Fitting a nanobody to a cyanobacterial DUF448 protein

How does a binder grip a surface that is only partly greasy? This site on a DUF448 domain-containing protein from Cyanophyceae is mostly helical, with isoleucine and leucine set among histidine, threonine, serine and lysine. Burying the hydrocarbon is generally favorable, but polar groups that lose their water need new partners.

The target sequence: MNQINYRRCISCKKIAPKQSFWRVVRLASSCQIQLDGGMGRSAYLCPNIHCLTTAKSKNRLKGALRTKVPDHIYQNLQARLS

The starting nanobody: EVQLVESGGGLVQPGGSLTLSCAASGFTSSNYVAAWYRQAPGKKRELVAGITPDGDTIYADSVKGRFTISRDNAKNSVYLQMNSLRAEDTAVYYCAAYELGRYTGLIKKSYWGQGTLVTVSS

In silico complex, binder last:
Amino acid sequence: MNQINYRRCISCKKIAPKQSFWRVVRLASSCQIQLDGGMGRSAYLCPNIHCLTTAKSKNRLKGALRTKVPDHIYQNLQARLS
Amino acid sequence: EVQLVESGGGLVQPGGSLTLSCAASGFTSSNYVAAWYRQAPGKKRELVAGITPDGDTIYADSVKGRFTISRDNAKNSVYLQMNSLRAEDTAVYYCAAYELGRYTGLIKKSYWGQGTLVTVSS
């Protein structure tokens, strides 16, 4: 794949193909926040406890998406950590 | 060789308290994320709490306000203070540690303890 598909983790700043990350989307149509799919402003996060904890503690998803992020978004991402 | 050893599990009545400890031997630094997971009978293992080297924490909603994760970097030890225990907190509790790269947030390696049983029962 080409470099246009690369993204940056909002916590650790790692640059990698976008499929390497969890994606959090503010839908352009409704401004609802959802995971993985949809069209709209997006933030990318490495799928690990360190990057998730940093993003939550430092409110980085709110900054990246320019809106409050519902707690269930964080809980859903936490559930992926096993 | 890095090893994690949990202790402090046991039988406790509802409303009681326990402190779980995790001794992390073999680490050359404190540059790891520590976490507690638990697995109740018939359920998937779930994250209970996590703590970064900088002291940032995360908690499952089911334990917020009742459980506190902490760490003592000098001893390479991780603790889970569990208050206001309920029957649904009954589970095997596992300590995990995620070793980090010095200048990155990248996880180099992960380690798991063998677990300590907590039973909350009248």
């Amino acid at each position: 794949m080409n470099q246009i598909n690369y993204r940056r983790c909002i916590s650790c700043k790692k640059i990698a193909p976008k499929q390497s990350f969890w994606r959090v989307v503010r839908l352009a149509s409704s401004c609802q926040i959802q995971l993985d799919g949809g069209m709209g402003r997006s933030a990318y996060l490495c799928p690990n406890i360190h990057c998730l904890t940093t993003a939550k503690s430092k409110n980085r998803l709110k900054g990246a998406l320019r809106t409050k992020v519902p707690d269930h978004i964080y809980q859903n991402l936490q559930a992926r950590l096993s | 060789e890095v090893q994690l050893v949990e202790s402090g599990g046991g039988l406790v009545q509802p409303g009681g308290s326990l402190t779980l400890s995790c001794a992390a031997s073999g680490f050359t630094s404190s540059n790891y994320v520590a976490a507690w997971y638990r697995q109740a009978p018939g359920k998937k293992r779930e994250l209970v709490a996590g703590i970064t080297p900088d002291g940032d924490t995360i908690y499952a909603d089911s334990v917020k306000g009742r459980f506190t994760i902490s760490r003592d970097n000098a001893k390479n030890s991780v603790y889970l203070q569990m208050n206001s225990l309920r029957a649904e907190d009954t589970a095997v509790y596992y300590c995990a540690a995620y070793e980090l790269g010095r200048y990155t947030g990248l996880i180099k390696k992960s380690y798991w303890g063998q677990g300590t049983l907590v039973t909350v029962s009248s």

Every structure and binding effect here is a computational model's presumably reasonable guess, and none has been measured. Residues are numbered sequentially along each chain, not by an antibody scheme.

At the start, all three binding loops reach the target. V33 in CDR1 lies against target I49 and H50. In CDR2, I58 rests on target L52, T53, K56 and Q78, while D56 forms a salt bridge with target K58. In CDR3, the backbone of G105 hydrogen-bonds to target H50. Each mutant is made from, and compared with, the best design so far, called the template.

What does G50M/T52S/I58Y do in CDR2? Computed binding drops sharply. In the template, G50 grazes target I49, and T52 lies against target H50 and T53. The mutant cannot be placed reliably, so crowding by the larger methionine and tyrosine is only a possibility.

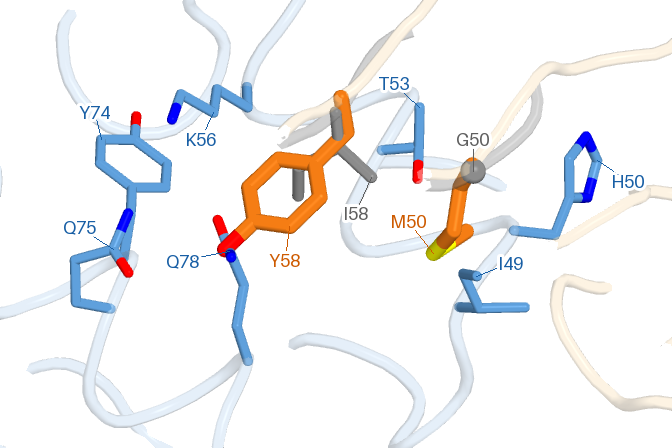
I58Y and G50M overlaid on the earlier pose near target I49, T53, K56 and Q78, with old side chains gray, new ones orange and target residues blue. Only one of the repeated predictions is pictured each time, with dashes for its possible hydrogen bonds; some don't hold up in repeat predictions, and the text doesn't count them.

How does T57P/E99R/R102K fare? It underperforms in silico, with no dependable pose. T57 only brushes target T53, and CDR3's E99 and R102 have no lasting target contact, so direct contacts offer little explanation.

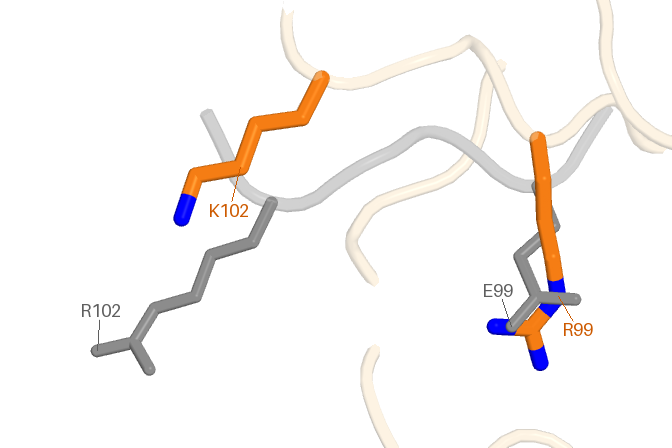
R102K and E99R overlaid on the earlier pose, with no target residue close enough to draw.

What about T57K/I58L/G105Y? This is a poorer predicted binder. It adds a charge to CDR2, reshapes the side chain facing target L52 and T53, and replaces the glycine bonded to target H50. Its placement is too uncertain to show which change matters.

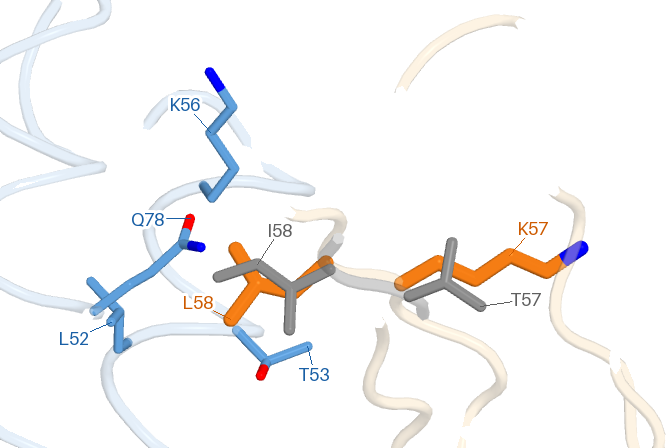
I58L and T57K beside target L52, T53, K56 and Q78.

What follows from T57S/G105I/L106D? The combination is predicted to be very damaging. Isoleucine restricts a formerly flexible backbone, and aspartate replaces the leucine resting on target K14. Either could hurt, despite aspartate's attraction to lysine, but there is no trustworthy pose to check.

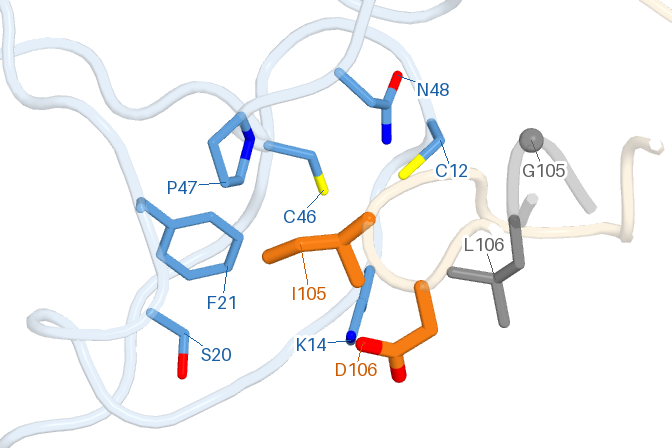
G105I and L106D overlaid on the earlier pose near target C12, K14, F21 and N48.

What does R102K do alone? Computed binding goes up, and this mutant becomes the template. The CDR3 position keeps its positive charge, and neither side chain steadily touches the target, so the contacts leave the gain unexplained.

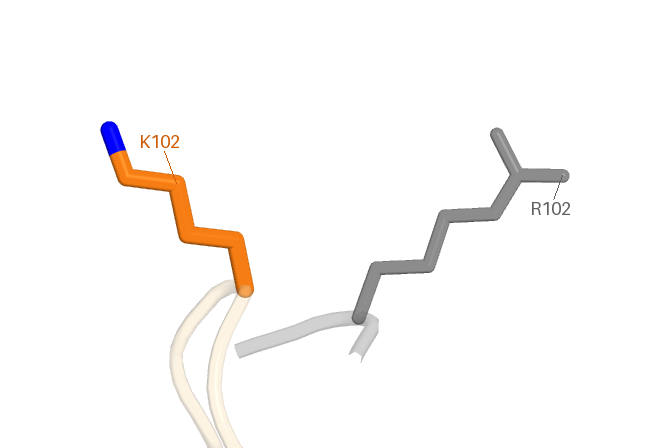
R102K, with no target residue near enough to show.

How does V33Y/I58L/I107T compare? It outperforms the template in silico and replaces it. Y33 keeps valine's contacts with target I49 and H50 and also reaches target T53, packing against it and forming a hydrogen bond. A ring tipped with a hydroxyl plausibly suits this mixed patch, though the three changes share the credit. L58 keeps isoleucine's partners, while T107 lets go of target N48 and binder Y98 loses target I49.

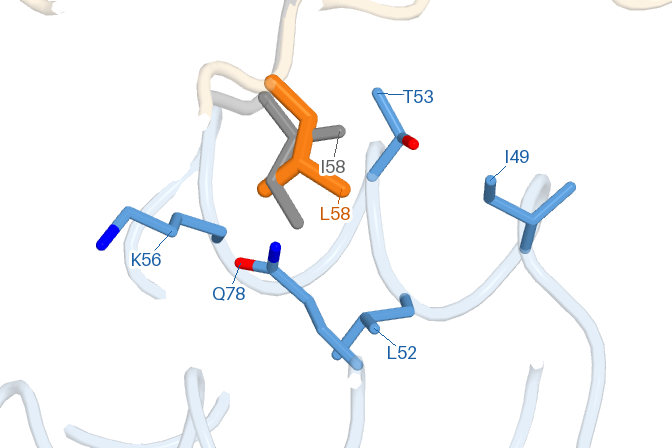
I58L among target I49, L52, T53, K56 and Q78.

What happens with P53S/G105Y/T107I? It is predicted to stabilize the complex, and all three changes enter the template. G105, by now only grazing target N48, gives way to a ring lying against target C12, N48, H50 and C51. That added surface may explain the gain, since neither S53 in CDR2 nor the restored I107 holds a steady contact. Elsewhere, binder D56 gains contact with target T53 and a hydrogen bond to target T54, while framework L47 leaves target I49.

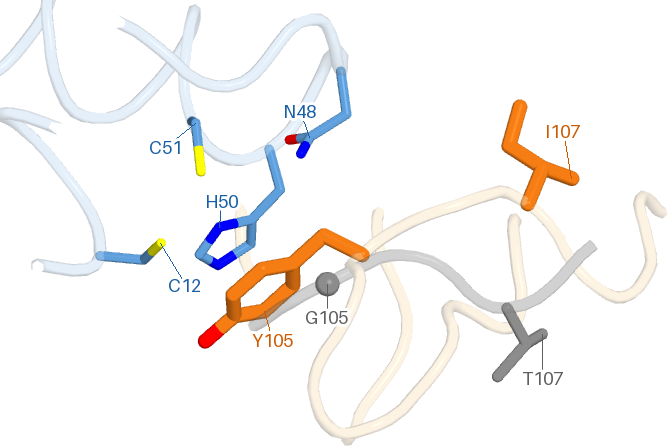
G105Y and T107I with target C12, N48, H50 and C51.

Where does Y33V/Y103S/T104N lead? Computed binding falls steeply. Valine still touches target I49 and H50 but falls short of T53. In CDR3, S103 loses a glancing contact with target K14, and N104 lacks the backbone hydrogen bond that T104 makes to target N48. CDR2 also gives up hydrogen bonds, suggesting that the disturbance spreads.

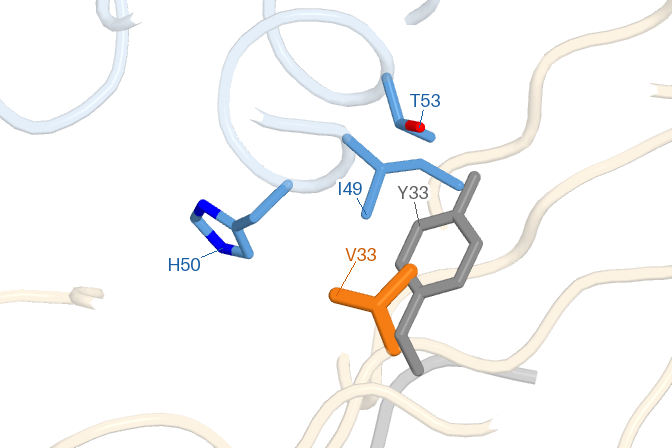
Y33V beside target I49, H50 and T53.

And T57K by itself? It is predicted to be tolerated, with binding about level, and the template keeps T57. Both residues hydrogen-bond to target S57 through the backbone, which probably makes the side chain less important. All the changes in the earlier T57K/I58L/G105Y mutant thus appear acceptable in other settings, so context seems to matter.

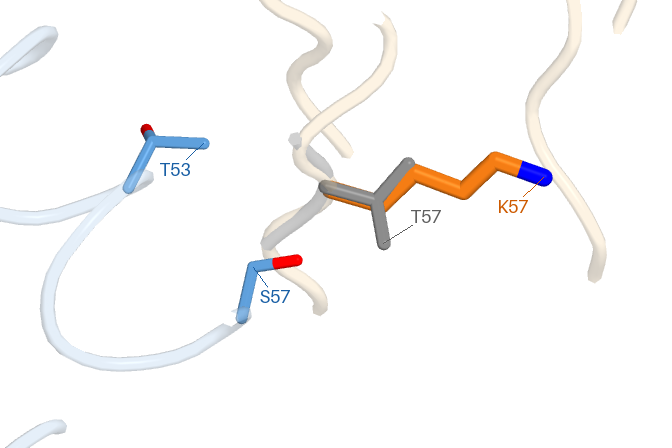
T57K near target T53 and S57.

What is the effect of T104L? It yields a poorer predicted binder. The backbone hydrogen bond to target N48 disappears, as does binder Y105's contact with that residue. Binder D56 and T57 lose their bonds to target T54 and S57, respectively. Threonine may help shape CDR3, so a side chain can matter even where the backbone makes the contact.

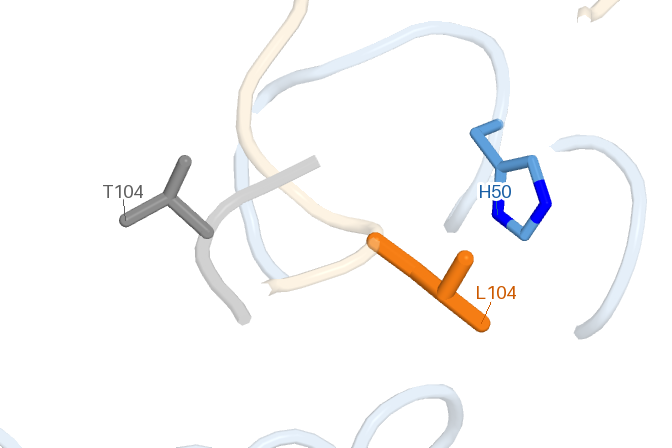
T104L near target H50, with the old binder overlaid on the new pose.

How does Y33V/T57K/T104N behave? It underperforms badly in silico. Position 33 again loses target T53, position 104 loses target N48, and this time K57 lacks the backbone bond to target S57. Because T57K alone is neutral, suspicion falls mainly on the other two changes.

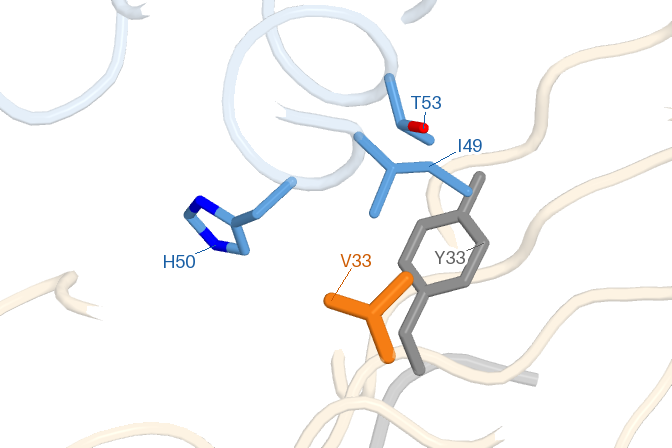
Y33V with target I49, H50 and T53.

What comes of L58H/Y103F/Y105W? It is predicted to destabilize the complex severely, and no reliable pose emerges. Polar histidine replaces the leucine against target L52, and a bulkier tryptophan replaces the tyrosine against target H50 and C51. Either might fit poorly.

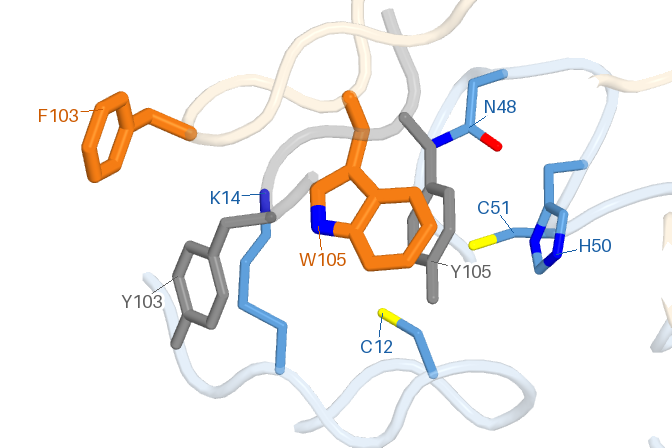
Y105W and Y103F overlaid on the earlier pose near target C12, K14, N48, H50 and C51.

What about Y33S/L58S/Y103W? Computed binding goes far down, and the mutant's position is uncertain. Y33 and L58 both contact target T53 and between them cover much of its helix. Serines are probably too small to stand in, though tryptophan at the edge of the interface may also contribute.

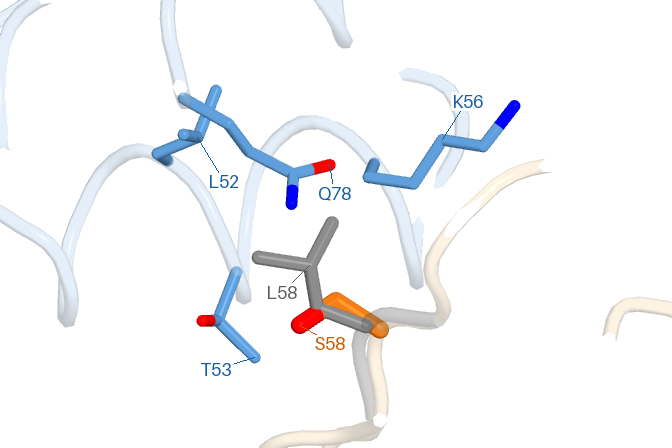
L58S overlaid on the earlier pose beside target L52, T53, K56 and Q78.

How does Y33V/A34M/L106S turn out? It is a much poorer predicted binder. Positions 34 and 106 have no stable target contact before or after. The visible losses are position 33's hold on target T53 and part of binder D56's network, including its bond to target T54.

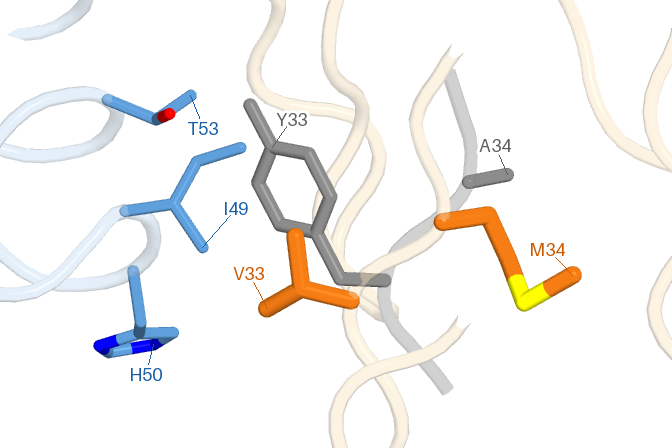
Y33V and A34M near target I49, H50 and T53.

What does D56E/Y103N/Y105F do? It is predicted to be strongly damaging. The longer glutamate keeps the salt bridge to target K58 and the bond to T54, but loses target T53 and the hydrogen bond to S57. Phenylalanine, lacking tyrosine's hydroxyl, retains target C12 and H50 but not N48 or C51, and N103 leaves target K14. The backbone bonds from binder T57 and T104 also vanish. Preserving charge and aromatic character is apparently not enough in this combination.

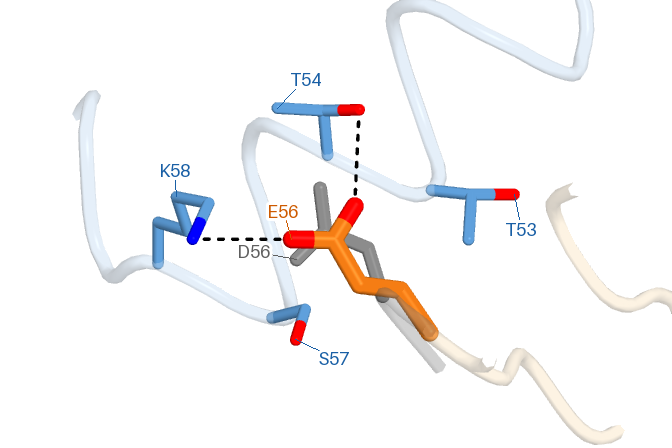
D56E beside target T53, T54, S57 and K58.

And S30N/Y33V/Y105G? Computed binding declines greatly. Position 30 in CDR1 makes no steady contact either way. V33 loses target T53, and G105 trades the ring's broad contact for a backbone hydrogen bond to target N48. Binder D56 also slips from target T53 and T54. Renewed contacts from binder L47 and I107 do not appear to compensate.

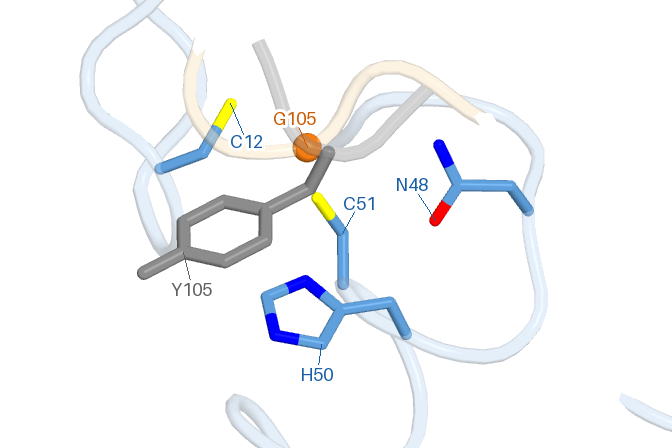
Y105G near target C12, N48, H50 and C51, with the old binder overlaid on the new pose.

The best design overall carries V33Y/P53S/I58L/R102K/G105Y. It is a far better predicted binder than the starting nanobody, and its interface is modelled with confidence.

Its sequence: EVQLVESGGGLVQPGGSLTLSCAASGFTSSNYYAAWYRQAPGKKRELVAGITSDGDTLYADSVKGRFTISRDNAKNSVYLQMNSLRAEDTAVYYCAAYELGKYTYLIKKSYWGQGTLVTVSS

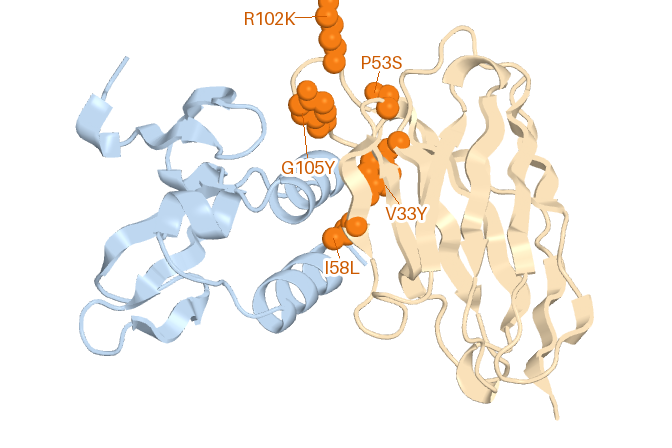
The whole final complex, with the target pale blue, the binder pale orange and side chains that differ from the start as orange spheres.

For this target, the predictions favor tyrosines at binder positions 33 and 105, one spanning target I49, H50 and T53, the other covering target C12, N48, H50 and C51. They also favor an aliphatic side chain such as leucine at 58, a short acid at 56 facing target T54, S57 and K58, and threonine at 104, whose backbone meets target N48. Lysine is preferred to arginine at 102 for reasons the contacts do not reveal, and 57 accepts threonine or lysine.

The predictions argue against leucine at 104, and against combinations that shrink 33, replace the tyrosine at 105, lengthen 56, or put a polar or aromatic residue at 58. Only positions 57, 102 and 104 are tested alone, so the other preferences are inferences from changes made together.